# Swapping side chains in an antibody against a DUF433 protein

The starting design is an antibody Fv whose heavy chain (HC) and light chain (LC) sit mainly against two loops of a DUF433 domain-containing protein from Nitrospirota.

Target: MSLNELRPDLLTLTAQGSIRIAETRITIESIIQGFRDGATPEEICQDFPALSLAQVYDVLAFYLTHQDAVESYLREQAQAAAGIRQELQVRHTTFLTNLRQRLTTRRSAAAPHA

Starting design: VH: QVELVQSGAEVKKPGESLKISCKGSGYDFTKSTIGWVRQAPGKGLEWMGIIYLGNSKIRYSPSFQGQVTISADKSISTAYLQWSSLKASDTAMYYCAREEEYNTPFDADYWGQGTLVTVSS VL: DIALTQPASVSGSPGQSITISCTGTSSAFGEYSYISWYQQHPGKAPKLMIYEFSKRPSGVSNRFSGSKSGNTASLTISGLQAEDEADYYCSSSNVRGGRSVFGGGTKLTVL

Numbering is sequential along each chain, and residues marked HC or LC belong to the antibody. At one loop, target Arg25 forms salt bridges with HC Asp107 and LC Glu52, and the latter also pairs with target Arg20. At the other, CDR-H2 gathers around target Pro49, while CDR-L3 meets target Asp47 and Phe48.

All structures and outcomes here are predictions, with no measurements behind them. Each variant is built from, and compared with, the best design so far, called the incumbent.

## HC R59L/LC G30E

Q: What is the expected binding outcome of HC R59L/LC G30E?

A: Probably diminished binding, so the starting design stays. HC Arg59 hydrogen-bonds to the backbone of target Gln46 and rests against target Pro49, whereas LC Gly30 has no lasting contact. Leucine cannot make that bond, but the variant has no reliable placement on the target, and neither swap can be singled out.

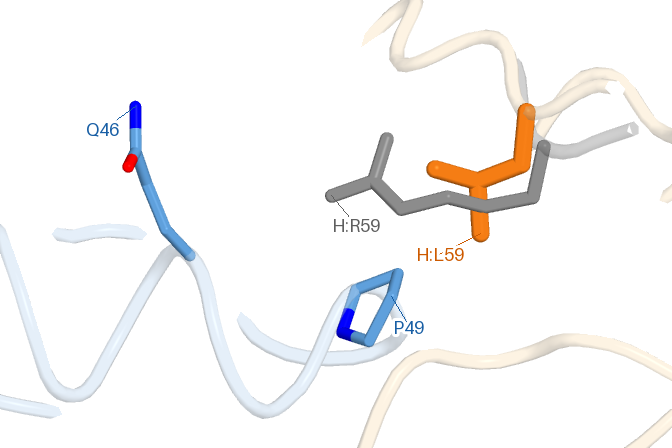
HC R59L beside target Gln46 and Pro49, with the old side chain gray, the new one orange and target residues blue. Only one of the repeated predictions is pictured each time, with dashes for its possible hydrogen bonds; some don't hold up in repeat predictions, and the text doesn't count them.

## LC E31R/Y32D

Q: What, in brief, is the predicted binding consequence of LC E31R/Y32D?

A: Enhanced binding is predicted, and both CDR-L1 swaps carry forward. LC Glu31 only grazes target Thr105 and Arg106, while the new arginine lies against target Glu29. LC position 32 trades tyrosine's contact with target Phe48 for aspartate's hydrogen bond to target Ser30. LC Val95 picks up target Phe48, and LC Arg96 loses some packing against target Asp47. Charged side chains plausibly suit this polar stretch of helix, though their separate contributions are unknown.

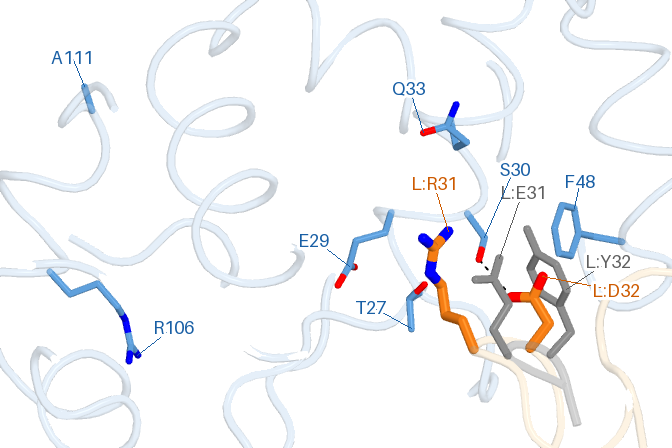
LC E31R/Y32D among target residues including Glu29, Ser30, Phe48 and Arg106.

## HC E101H/LC D32Q

Q: Is HC E101H/LC D32Q expected to favour or disfavour binding?

A: It is expected to disfavour binding, and the incumbent stands. HC position 101 remains at the fringe, near target Glu23. LC Gln32 keeps the hydrogen bond to target Ser30, but other contacts shift. LC Arg31 leaves target Glu29, LC Val95 leaves target Phe48, and HC Glu99 loses a salt bridge to target Arg25, although LC Arg96 regains packing against target Asp47. The longer, neutral glutamine may unsettle its neighbours, but the histidine could also contribute.

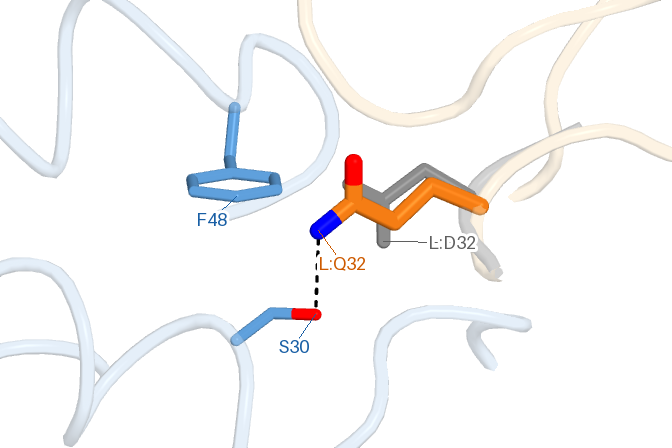
LC D32Q with target Ser30 and Phe48.

## HC Y52E/E101K/LC R31Y

Q: True or false: is HC Y52E/E101K/LC R31Y predicted to strengthen binding?

A: False; predicted binding gets far weaker, and the swaps are dropped. In the incumbent, HC Tyr52 covers target Pro49 and Ala50, LC Arg31 meets target Glu29, and HC Glu101 is peripheral. A carboxylate seems a poor replacement for a ring on that nonpolar patch, and tyrosine lacks arginine's complementary charge. Without a dependable model of this complex, both remain inferences.

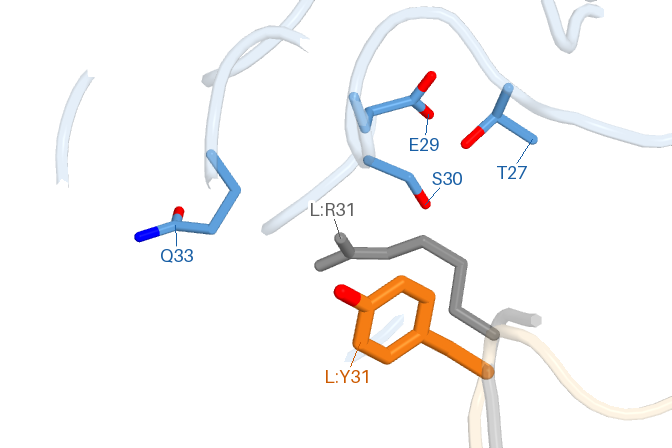
LC R31Y near target Thr27, Glu29, Ser30 and Gln33, with the variant laid onto the earlier design's pose.

## LC E52W/G97Y

Q: What binding outcome is expected from LC E52W/G97Y?

A: Probably greatly diminished binding, so neither swap is kept. LC Glu52 pairs with target Arg20 and lies against target Arg25, while LC Gly97 shares a backbone hydrogen bond with target Asp47. Tryptophan removes a negative charge beside two arginines, and tyrosine may crowd a close backbone approach. The variant finds no clear binding position in which to check either idea.

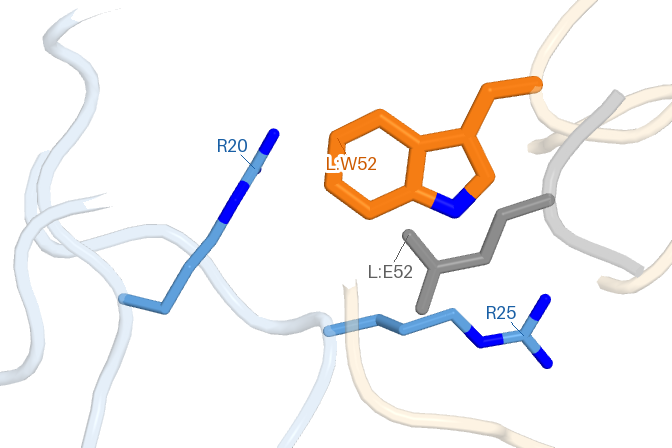
LC E52W with target Arg20 and Arg25.

## HC R59I/D107Q/LC D32Y

Q: How would you summarise the predicted effect of HC R59I/D107Q/LC D32Y?

A: Sharply reduced binding is predicted, and the incumbent remains. Each old residue makes a polar link: HC Arg59 to the backbone of target Gln46, HC Asp107 to target Arg25, and LC Asp32 to target Ser30. Disturbing all of them together may be too much, though the new complex is too uncertain to describe.

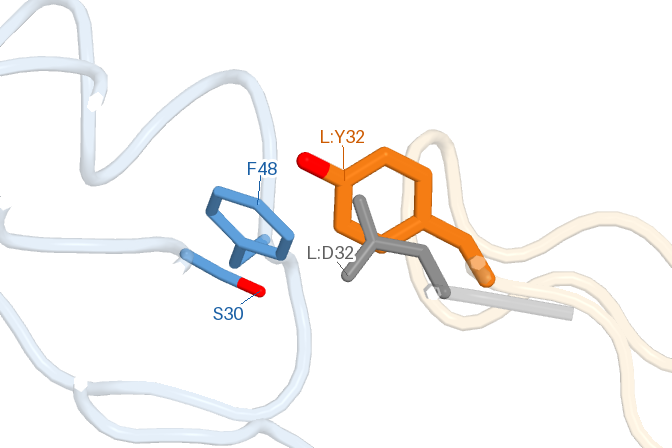
LC D32Y alongside target Ser30 and Phe48.

## HC N55G/Y102R/LC R31T

Q: Does HC N55G/Y102R/LC R31T favour or disfavour modelled binding?

A: It disfavours modelled binding and is set aside. Glycine loses the hydrogen bond from HC Asn55 to the backbone of target Pro49. The short LC Thr31 no longer reaches target Glu29, and LC Val95 slips off target Phe48. HC Arg102 lies against target Glu23 as the tyrosine does, apparently adding too little to offset these losses.

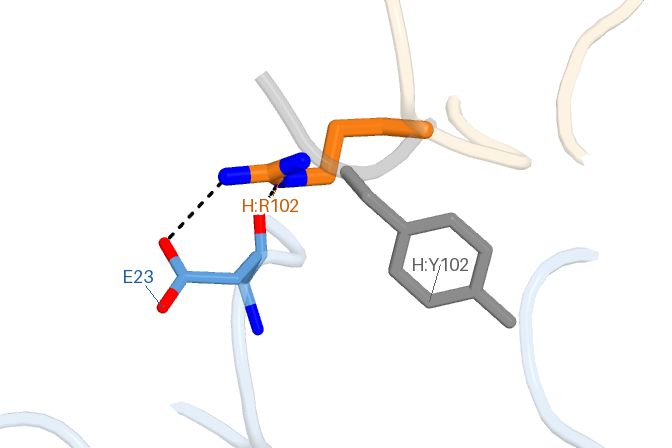
HC Y102R next to target Glu23.

## HC E101R

Q: True or false: does HC E101R strengthen predicted binding?

A: True, predicted binding improves, making this the new incumbent. Glutamate at this CDR-H3 position only brushes target Glu23 and Thr24, and arginine only brushes target Glu23, so direct contacts do not explain the gain. Removing a negative charge near that acidic residue may ease repulsion. The earlier histidine and lysine remove it too, but their companion swaps could mask any benefit.

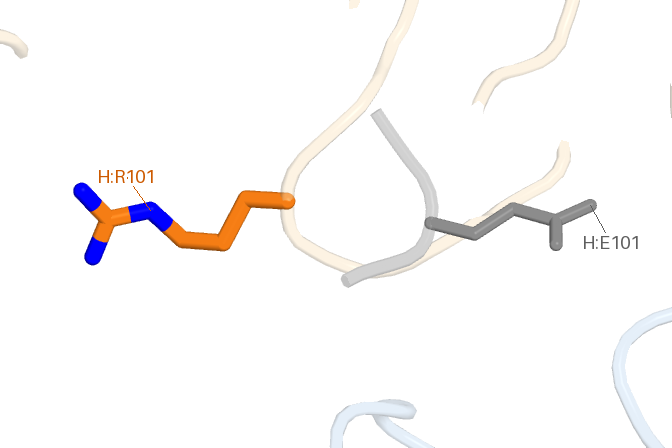
HC E101R with the old binder laid onto the new pose and no target residue close enough to draw.

## HC R101Y/N103A/F106I

Q: What is the expected outcome of HC R101Y/N103A/F106I?

A: Probably improved binding, and all three swaps join the incumbent. Neither HC Tyr101 nor HC Ile106 holds a steady contact, and HC position 103 merely shifts its glancing touch from target Ala50 to Glu23. Meanwhile, HC Glu100 replaces HC Asp107 as the salt-bridge partner of target Arg25. This suggests an indirect benefit through the shape of CDR-H3, with no need for a positive charge at HC position 101.

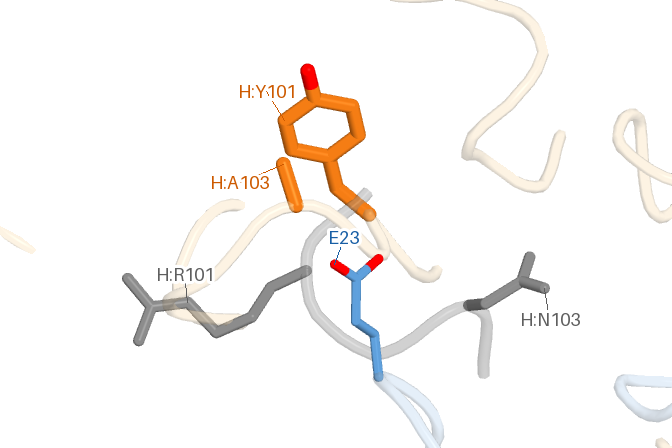
HC R101Y/N103A near target Glu23, with the old binder laid onto the new pose.

## HC E100V

Q: In short, what does HC E100V do to computed binding?

A: Computed binding is essentially unaltered, so the glutamate stays. Valine gives up the salt bridge to target Arg25 and finds no stable contact in return. That bridge therefore appears to add little, perhaps because pairing the charges only just repays the cost of taking them out of water.

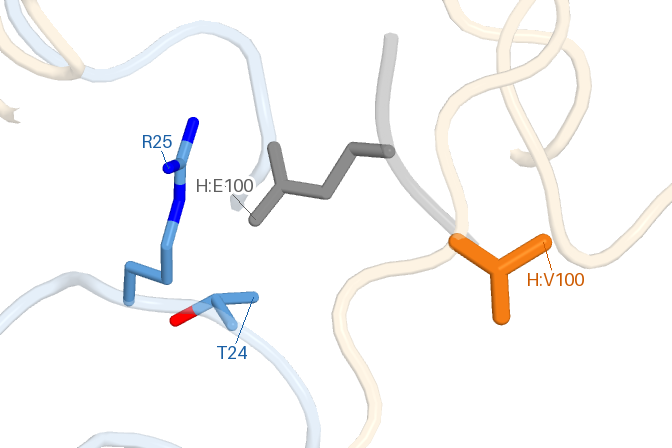
HC E100V with target Thr24 and Arg25.

## HC K57L

Q: Is HC K57L predicted to favour or disfavour binding?

A: It is predicted to do neither, and the lysine is retained. Leucine preserves the contact with target Pro49 but cannot hydrogen-bond to the backbone of target Leu51. HC Arg59 also loses its bond to target Gln46, and LC Val95 its contact with target Phe48. Either these links are individually minor or leucine's nonpolar fit against the proline compensates.

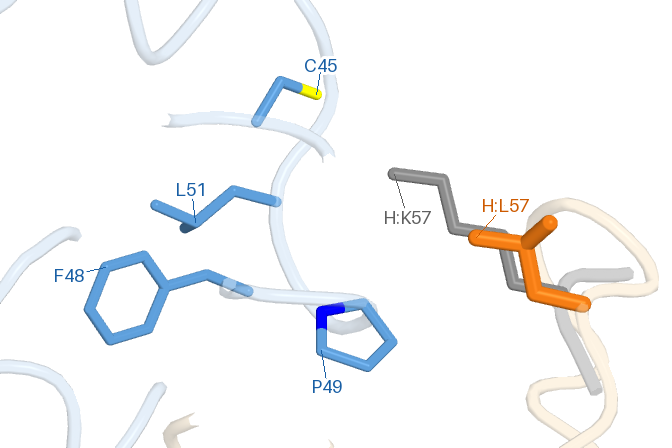
HC K57L among target Cys45, Phe48, Pro49 and Leu51.

## HC A103R/LC E52Q/V95Q

Q: True or false: is HC A103R/LC E52Q/V95Q expected to strengthen binding?

A: False; expected binding gets much weaker, and the incumbent holds. HC Ala103 only skims target Glu23, but LC Glu52 pairs with target Arg20, and LC Val95 nestles among target Arg25, Ile26 and Phe48. One glutamine removes a matching charge, and the other brings a polar group to a largely greasy patch. Either could hurt, as could the bulky arginine, and no trustworthy placement emerges to separate them.

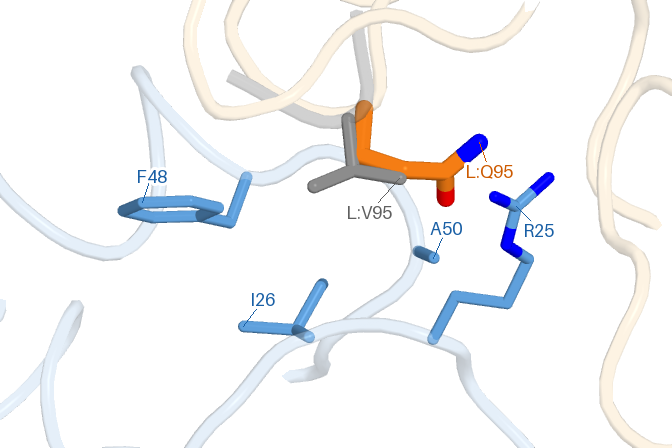
LC V95Q with target Arg25, Ile26, Phe48 and Ala50.

## HC Y52M/LC K55T/G97N

Q: What should we expect of binding with HC Y52M/LC K55T/G97N?

A: Probably a large loss, so nothing carries forward. HC Met52 touches target Pro49 but misses Ala50, and LC Asn97 loses glycine's backbone bond to target Asp47. HC Glu100 and LC Val95 also part from target Arg25 and Phe48, respectively. Replacing LC Lys55 removes a like charge near target Arg20, but any relief seems outweighed by the poorer fit along the other loop.

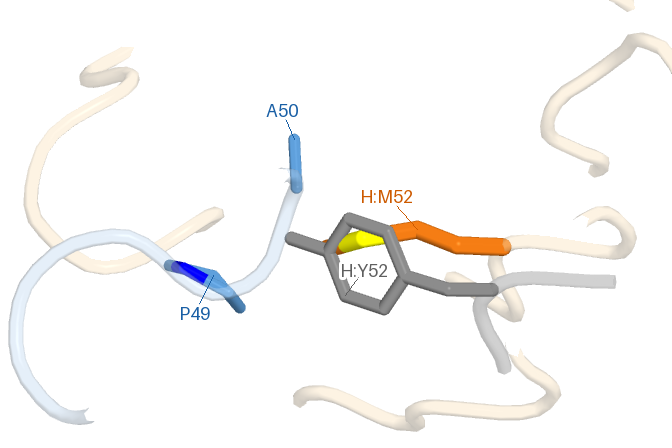
HC Y52M beside target Pro49 and Ala50.

## HC Y102Q/T104N

Q: What is the predicted binding consequence of HC Y102Q/T104N?

A: Predicted binding is about the same, leaving the incumbent in place. HC Tyr102 now rests against target Thr24, whereas glutamine meets target Glu23. HC position 104 loses its faint touch on that glutamate, and HC Asp107 regains its bridge to target Arg25. This edge of CDR-H3 appears to accept more than one arrangement.

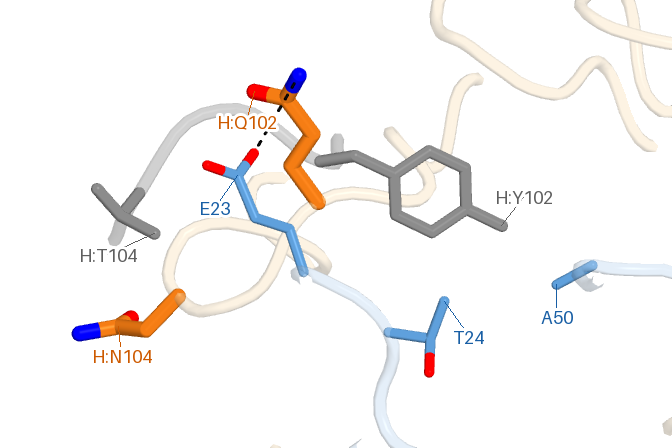
HC Y102Q/T104N with target Glu23, Thr24 and Ala50.

## The final design: HC E101Y/N103A/F106I/LC E31R/Y32D

The best design overall is predicted to bind far better than the start, and its interface is modelled with confidence.

Final design: VH: QVELVQSGAEVKKPGESLKISCKGSGYDFTKSTIGWVRQAPGKGLEWMGIIYLGNSKIRYSPSFQGQVTISADKSISTAYLQWSSLKASDTAMYYCAREEYYATPIDADYWGQGTLVTVSS VL: DIALTQPASVSGSPGQSITISCTGTSSAFGRDSYISWYQQHPGKAPKLMIYEFSKRPSGVSNRFSGSKSGNTASLTISGLQAEDEADYYCSSSNVRGGRSVFGGGTKLTVL

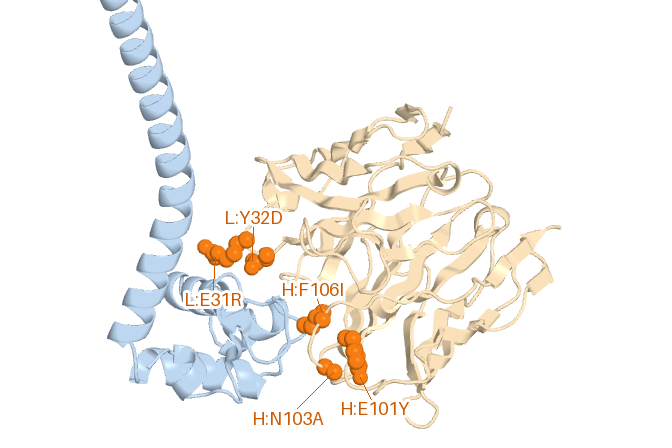
The whole final complex, with the target pale blue, the binder pale orange and side chains that differ from the start as orange spheres.

## What this target wants

The predictions favour nonpolar cover bordered by polar links. Aromatic HC Tyr52 spans target Pro49 and Ala50, while compact LC Val95 meets target Ile26 and Phe48. HC Asn55, HC Arg59 and LC Tyr34 hydrogen-bond to the target's backbone, and basic LC Arg96 and tiny LC Gly97 hold target Asp47. Acidic LC Glu52 suits target Arg20, and the LC Arg31 and Asp32 pair suits target Glu29 and Ser30. These preferences rest on modelled contacts and combined swaps, so their individual weights are uncertain.

The predictions also favour replacing the acid at HC position 101, and they tolerate HC Leu57, HC Val100, or HC Gln102 with Asn104. They disfavour variants that remove the ring at HC position 52, put a nonpolar residue at HC position 59, neutralise LC position 52, disturb the CDR-L1 pair, make LC position 95 polar or enlarge LC Gly97.